# Mutational analysis of an antibody Fv against an anti-sigma factor antagonist

The target was an anti-sigma factor antagonist from Actinomycetes, possibly a single domain of the protein. The binding site lay along its N-terminal strand and a neighbouring helix.

Target sequence: MSPLQITVRNAASGPVLGIIGELDHTTAPQLRDLLATLTLQPGQRLVLDLGRMQFCDSSGITALIVARNHALAAQADITLAAVPAHTLRVLHIVGLDQVFRLNPDSQAATQP

Starting Fv: VH: EVQLVESGGGLVKPGGSLKLSCAASGFEFSKYNFSWVRQTPEKRLEWVAMINPKGNTLYYPDSVKGRFTISRDNAKNTLYLQMSSLRSEDTAMYYCARLESKKTIAYWGQGTLVTVSA VL: DIQMTQSPASQSASLGESVTITCLASQTVRKHVAWYQQKPGKSPQLLIYAGDKLADGVPSRFSGSGSGTKFSFKISSLQAEDFVSYYCQQNTPIPFTFGGGTKLEIK

Modelled complex:
């Protein structure tokens, strides 16, 4: 079993990516490769559900930034849902909590 | 010759679980995306899951969120669908399918019947 | 989700006639539409992909056309074996969605 699995679904708001396992320097390319194939339309929301993400290092954080850039280039927005406490603390330390829209509830993140 | 043979269907009660298997032969299993597609008693076709060749990107419709898990074992040339929290609406013939060009559902197995009834 | 509205739900025709089946997508799917045939008791089989491309081994009397939101599937010179069911499907984006089907019956 891969140390990172990504689930993909479409909610009414747009694509939802479930990040399961470890998002680090060895697995971050998997998320970046998926993003390159992902089509977003203007007005949609890309949701990254981090509720089952067990680990995230600096390469993982960079991959989240790439996801944001992808959404913004498509005139869509992005939400990080259910960010684990450890990762949320890292986002606060580096100031990225001011950059990302955060929602503690993954289901609520898919609402308009 | 491409062969896809589903198994594991049967009668289950609502709330139950069931794991479907699809044995593949006649081609290099590890090169392809696979899907599960079901056909309801009303003859409607519904796509229910897709998996990439490495088995680490899993695609689902919102309607099966959290209840179905697609997986594959490339060493055994086998595709799986783990179903849980089954409902009467999940009653259908379940088909394993090989995709061409990552998105075209081109080769279908014979199906395995899942009946969810009290 | 993209709804595929397939019409008619059933169609009667005679041998040697031509029929056209239509699918309307609720949003553009460009040319990402496939058409399937399903004989009673059998799994579906791919006939047309990418809107207008014939799958290997499929007779040339079958054809597809359209792009964007409106797609047509035509059978020319109907044969006895053609009086079965047909489905359209869009395959971009997920979830992949199917039309409701068309049952073709001999007059």

All structures and effects on binding described here came from computation rather than experiment. Binder residues carry the prefix HC (heavy chain) or LC (light chain), and unprefixed residues belong to the target. Numbering is sequential along each chain.

In the starting model, CDR-H2 and the adjoining framework paired with the target strand through backbone hydrogen bonds: HC N56 with I6, HC L58 with I6 and V8, and HC Y60 with V8. HC G55 made a backbone hydrogen bond with Q5. On the helix, HC N56 bonded to Q30 and HC T57 rested against L34. R9 formed a salt bridge with HC D62 but also lay near the like-charged HC K65. From CDR-L3, LC I94 contacted V8 and R9 and made a backbone hydrogen bond with N10. Each mutant was built on and compared with the best design so far, termed the baseline.

## 1. HC T57A

HC T57A sharply decreased predicted affinity, and the starting design remained the baseline. The CDR-H2 threonine had rested against target L34. Alanine may have been too small to cover that leucine, but the mutant could not be placed reliably on the target.

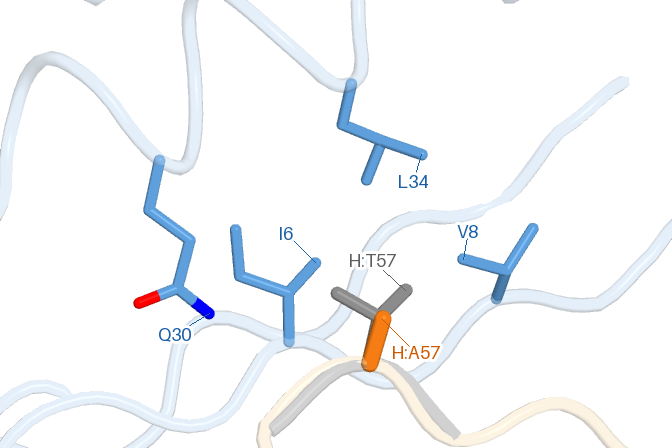
HC T57A laid onto the earlier pose, with the old side chain gray, the new one orange, and target I6, V8, Q30 and L34 blue. Dashes in these pictures mark polar contacts in a single prediction; only those that persist from model to model count as bonds in the text.

## 2. HC L58I

HC L58I was predicted to be severely damaging and was discarded. The leucine had lain against T7, in the middle of the strand pairing. Isoleucine branches closer to the backbone and might have fitted poorly there, although no dependable model of the complex emerged to show this.

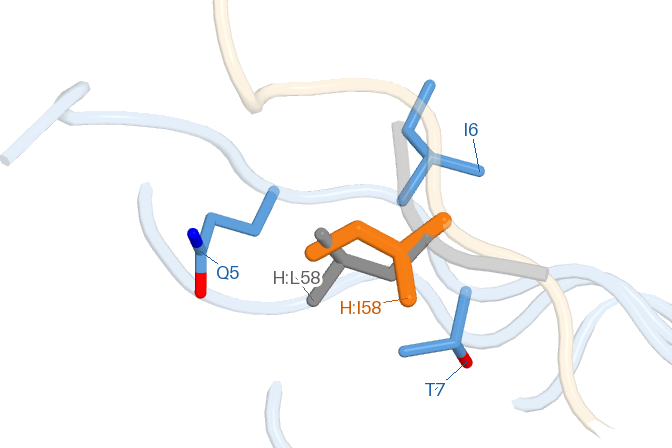
HC L58I overlaid on the earlier pose, beside target Q5, I6 and T7.

## 3. HC L58F and LC I94M

Together, HC L58F and LC I94M scored far below the baseline and were dropped. Both original residues had gripped the target strand, HC L58 around T7 and LC I94 from V8 to N10. A bulky ring and a flexible methionine could each have disturbed that fit, but the binding mode was uncertain and their effects were inseparable.

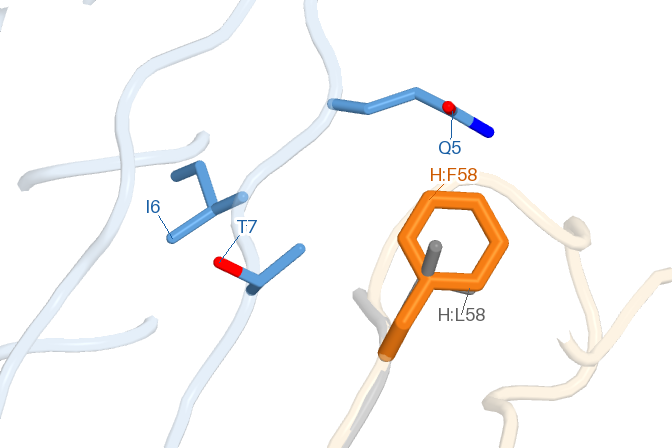
HC L58F superimposed on the earlier pose, with target Q5, I6 and T7.

## 4. LC P95T

Predicted affinity increased with LC P95T, and this mutant became the baseline. The CDR-L3 proline had only grazed N10, whereas threonine packed against it. Neighbouring LC I94 gave up its R9 contact and its hydrogen bond with N10 but reached P15 and L38. HC Y59 gained contact with L34, while HC G55 lost its bond with Q5. Removing the proline's backbone constraint may have let the loop settle against a more hydrophobic surface.

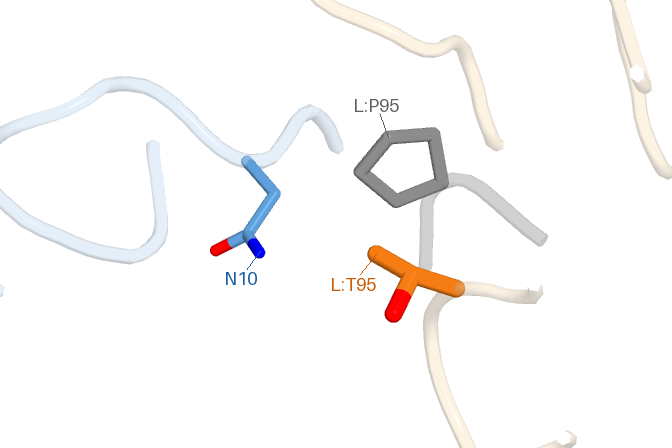
LC P95T beside target N10.

## 5. LC P93D

LC P93D was predicted to be tolerated, with no clear gain, and was not kept. This CDR-L3 proline had brushed T37, and aspartate made similarly marginal contact with T37 and T39. The position was probably exposed enough to accept a charge.

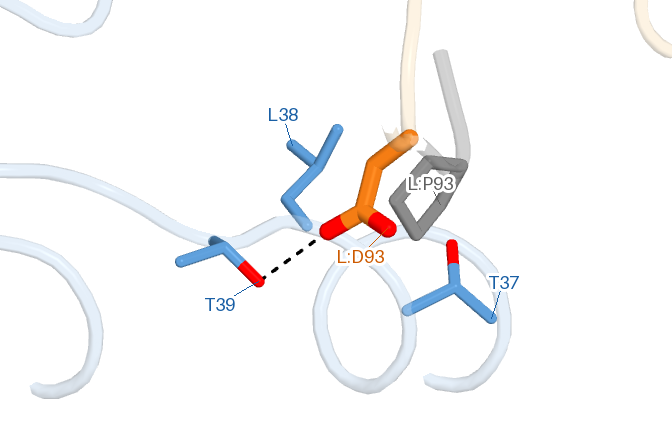
LC P93D with target T37, L38 and T39.

## 6. LC I94F

LC I94F was expected to hurt binding, so isoleucine stayed. Phenylalanine preserved the contacts with V8 and L38 but exchanged P15 for N10, and the bond between HC G55 and Q5 returned. The flat ring may have matched this hydrophobic patch less well than the branched isoleucine.

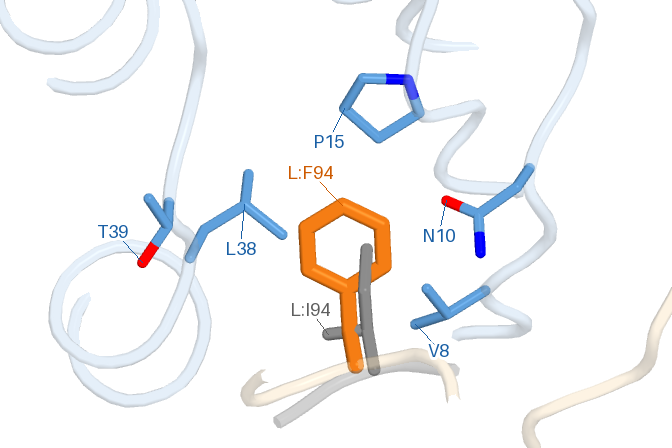
LC I94F among target V8, N10, P15, L38 and T39.

## 7. HC N56F

The HC N56F mutant scored below the baseline and was set aside. Phenylalanine retained the backbone pairing with I6 and lay against S2 and Q30, but hydrogen bonding to Q30 disappeared, as did the contact between LC I94 and L38. A small polar residue appeared to suit the target glutamine better than added nonpolar surface did.

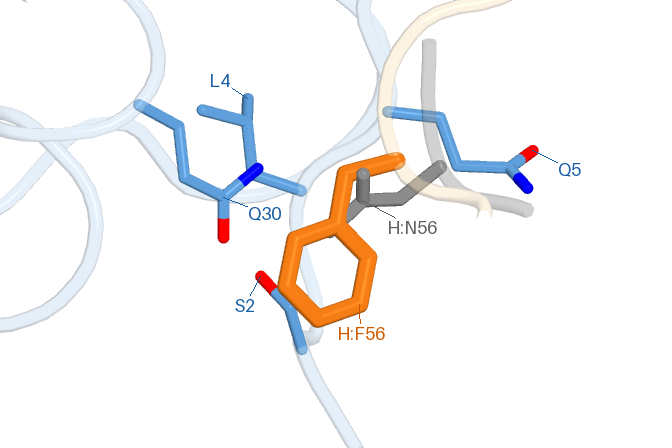
HC N56F with target S2, L4, Q5 and Q30.

## 8. LC T92Y and LC F96Y

Combining LC T92Y with LC F96Y greatly decreased predicted affinity, and neither was retained. Neither original residue had consistently touched the target, and the mutant had no reliable bound orientation. The larger side chains might have distorted CDR-L3 around LC I94 and LC T95, but the contacts offered no explanation.

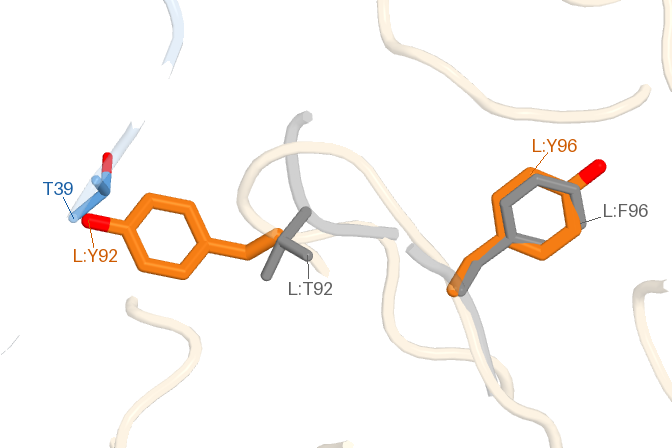
LC T92Y and LC F96Y laid onto the earlier pose, with target T39.

## 9. HC S101P and HC T104I

HC S101P with HC T104I left predicted affinity essentially unchanged, and the baseline stood. Both CDR-H3 positions lacked stable target contacts before and after mutation, consistent with this loop lying outside the interface. LC I94 lost its contact with L38 at no evident cost.

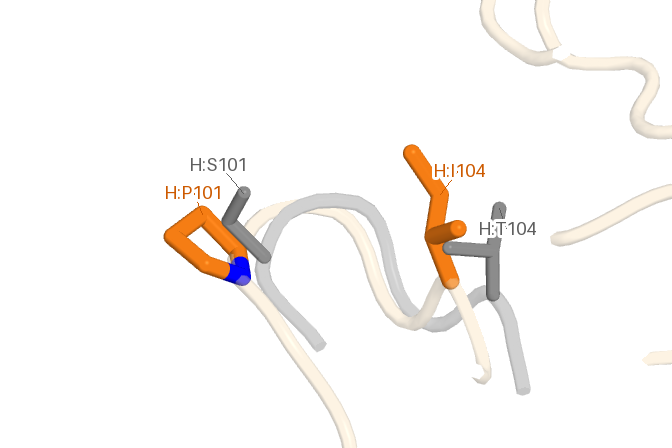
Close-up of HC S101P and HC T104I.

## 10. HC N33Y

HC N33Y scored about level with the baseline and was not adopted. Asparagine at this CDR-H1 position had made no lasting contact with the target, and even the longer tyrosine found none.

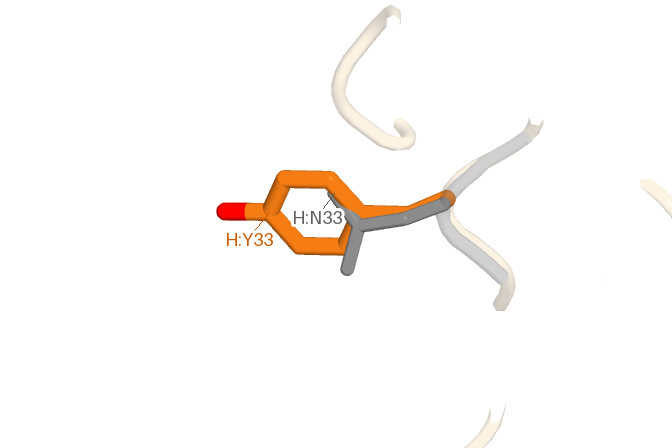
Close-up of HC N33Y.

## 11. LC T92Y and LC I94V

The pair LC T92Y and LC I94V was predicted to be highly damaging and was rejected. Tyrosine made a new contact with T39, but valine held only V8, leaving P15 and L38. HC Y59 also parted from L34. The shorter valine may have lacked reach, or the tyrosine may have displaced the loop.

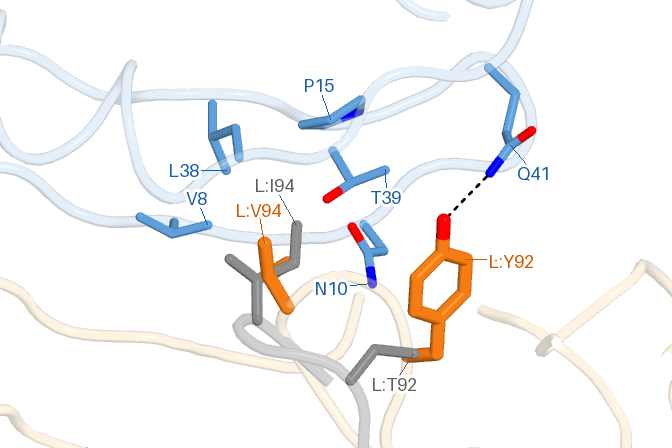
LC I94V and LC T92Y with target V8, N10, P15, L38, T39 and Q41.

## 12. HC E28T and LC T92Y

Predicted affinity decreased steeply when HC E28T accompanied LC T92Y, leaving the baseline in place. Neither position had steadily engaged the target, and the mutant complex could not be modelled with confidence, so contacts did not account for the loss.

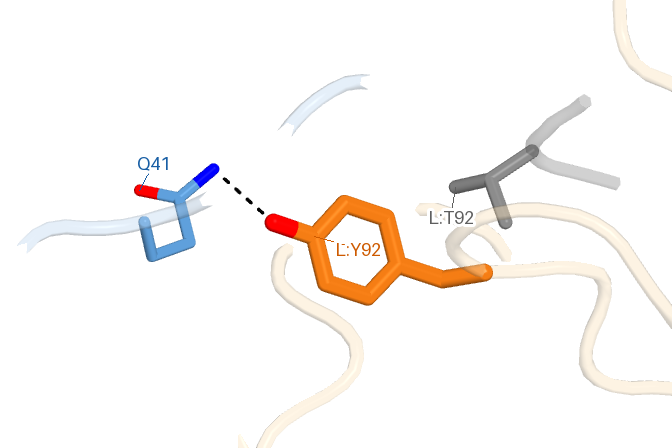
LC T92Y with target Q41.

## 13. HC E28T

Alone, HC E28T was predicted to be neutral and was not carried forward. Neither glutamate nor threonine made a stable target contact from this CDR-H1 position. This pointed to LC T92Y as the likely cause of the preceding loss, in keeping with mutants 8 and 11.

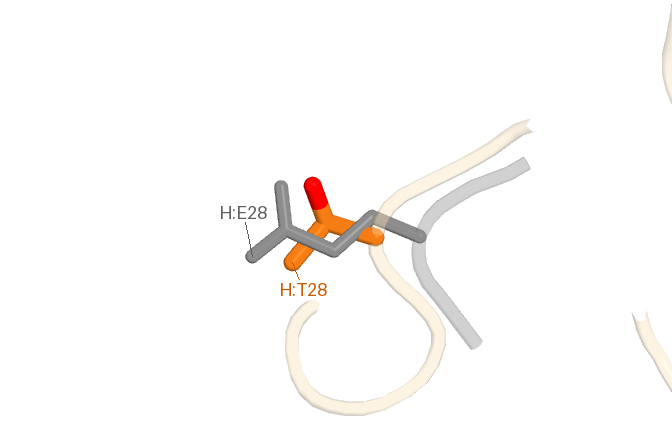
Close-up of HC E28T.

## 14. HC F34M and HC L99N

HC F34M with HC L99N was predicted to be advantageous, and both entered the baseline. These positions, in CDR-H1 and CDR-H3 respectively, had no steady contact with the target in either design. HC G55 regained its backbone hydrogen bond with Q5. An indirect adjustment of the heavy-chain loops was plausible, but neither mutation could be credited individually.

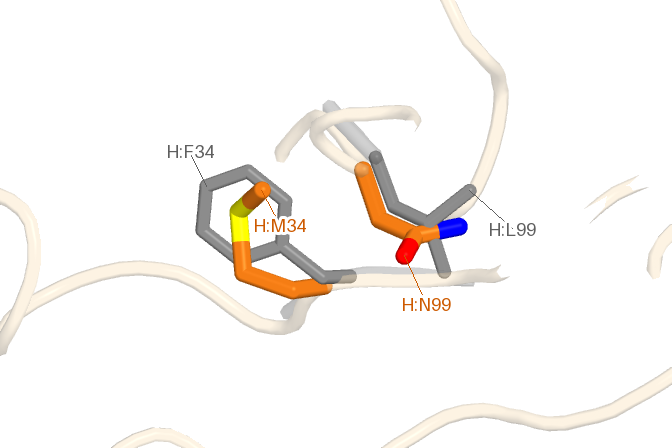
Close-up of HC F34M and HC L99N.

## 15. HC T57S

HC T57S scored below the new baseline, and threonine was kept. By this stage, the threonine both hydrogen-bonded to Q30 and packed against L34. Serine merely skimmed I6, Q30 and L34, while HC Y59 lost L34 and HC Y60 lost T7. Because serine retains the hydroxyl, the result suggested that threonine's methyl group helped seat this segment, as the alanine mutant also allowed.

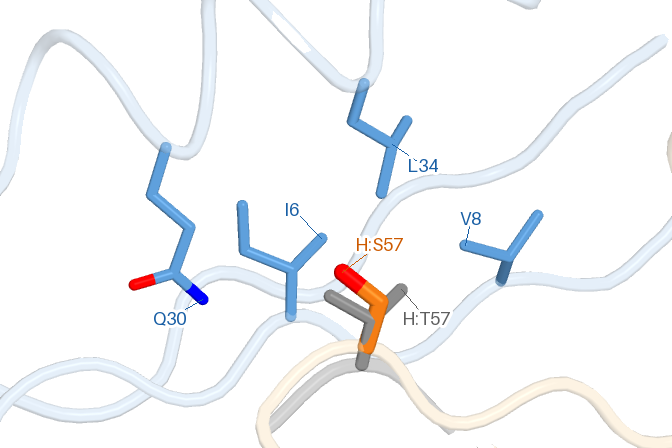
HC T57S with target I6, V8, Q30 and L34.

## 16. LC T28I

LC T28I was expected neither to help nor to hurt and was left out. Both side chains at this CDR-L1 position only just reached Q41. The bond between HC G55 and Q5 vanished without a clear penalty, suggesting that it alone did not explain the gain in mutant 14.

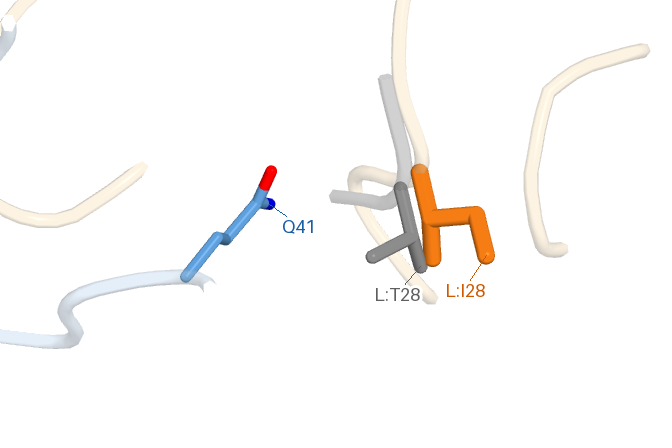
LC T28I beside target Q41.

## 17. HC T57S and LC I94M

HC T57S combined with LC I94M caused a large decrease in predicted affinity, and the mutant was discarded. Serine again lost the Q30 hydrogen bond and close contact with L34, and HC Y59 also left L34. Methionine retained only L38, where isoleucine had covered V8, N10, P15 and L38. The drop exceeded that for HC T57S alone, implying an added cost from the unbranched methionine.

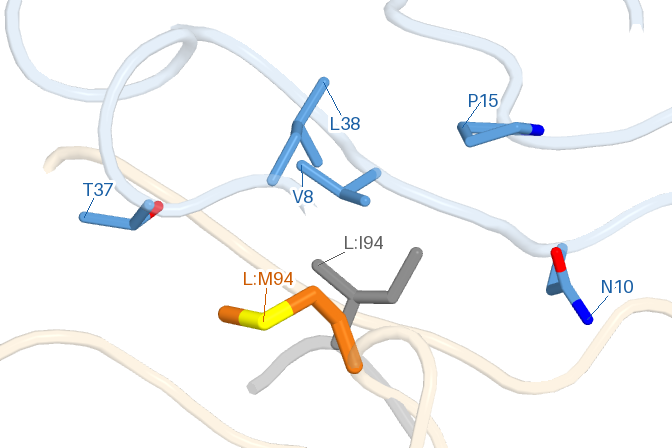
LC I94M among target V8, N10, P15, T37 and L38.

## 18. HC N56L and HC T57K

The mutant carrying HC N56L and HC T57K scored far below the baseline and was not kept. Both original residues had hydrogen-bonded to Q30. Leucine has no polar side-chain group, and lysine would have brought a long, charged chain toward L34. Either could have contributed, but no trustworthy bound structure was obtained.

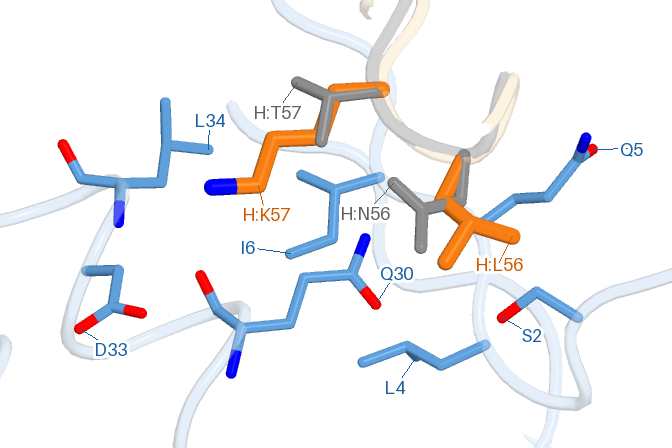
HC N56L and HC T57K laid onto the earlier pose, with target residues including I6, Q30, D33 and L34.

## Final design and target preferences

The best design was mutant 14, carrying LC P95T, HC F34M and HC L99N. It scored far above the starting Fv, and its interface was predicted with moderate confidence.

Final Fv: VH: EVQLVESGGGLVKPGGSLKLSCAASGFEFSKYNMSWVRQTPEKRLEWVAMINPKGNTLYYPDSVKGRFTISRDNAKNTLYLQMSSLRSEDTAMYYCARNESKKTIAYWGQGTLVTVSA VL: DIQMTQSPASQSASLGESVTITCLASQTVRKHVAWYQQKPGKSPQLLIYAGDKLADGVPSRFSGSGSGTKFSFKISSLQAEDFVSYYCQQNTPITFTFGGGTKLEIK

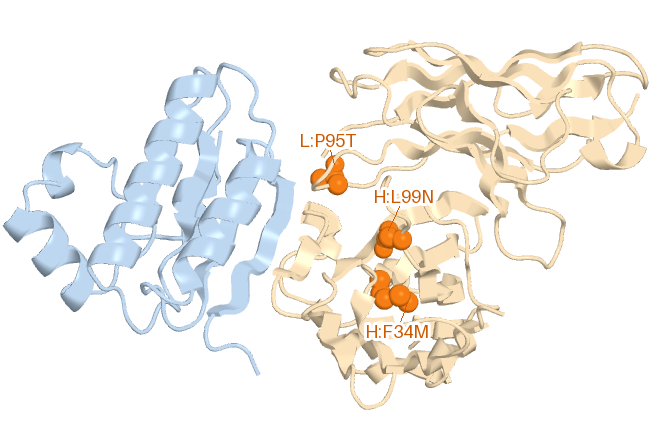
The final complex, with the target pale blue, the binder pale orange, and side chains that differ from the start as orange spheres.

The predictions favored a binder that paired HC N56, HC L58 and HC Y60 with the target backbone at I6 and V8. Side chains along this segment mattered too: polar HC N56 for Q30, HC T57 with a hydroxyl and a methyl group for Q30 and L34, and leucine rather than isoleucine at HC 58. Aromatic HC Y59 and HC Y60 covered T7, V8 and L34, and acidic HC D62 paired with R9, although these residues were never varied. In the light chain, the preferred arrangement was branched, hydrophobic LC I94 against V8, P15 and L38, with threonine rather than proline at LC 95 beside N10. Away from the interface, HC M34 and HC N99 were favored as a pair.

The predictions argued against shrinking HC T57, placing phenylalanine at HC 56 or LC 94 and, on the evidence of combined mutations, introducing methionine at LC 94 or tyrosine at LC 92.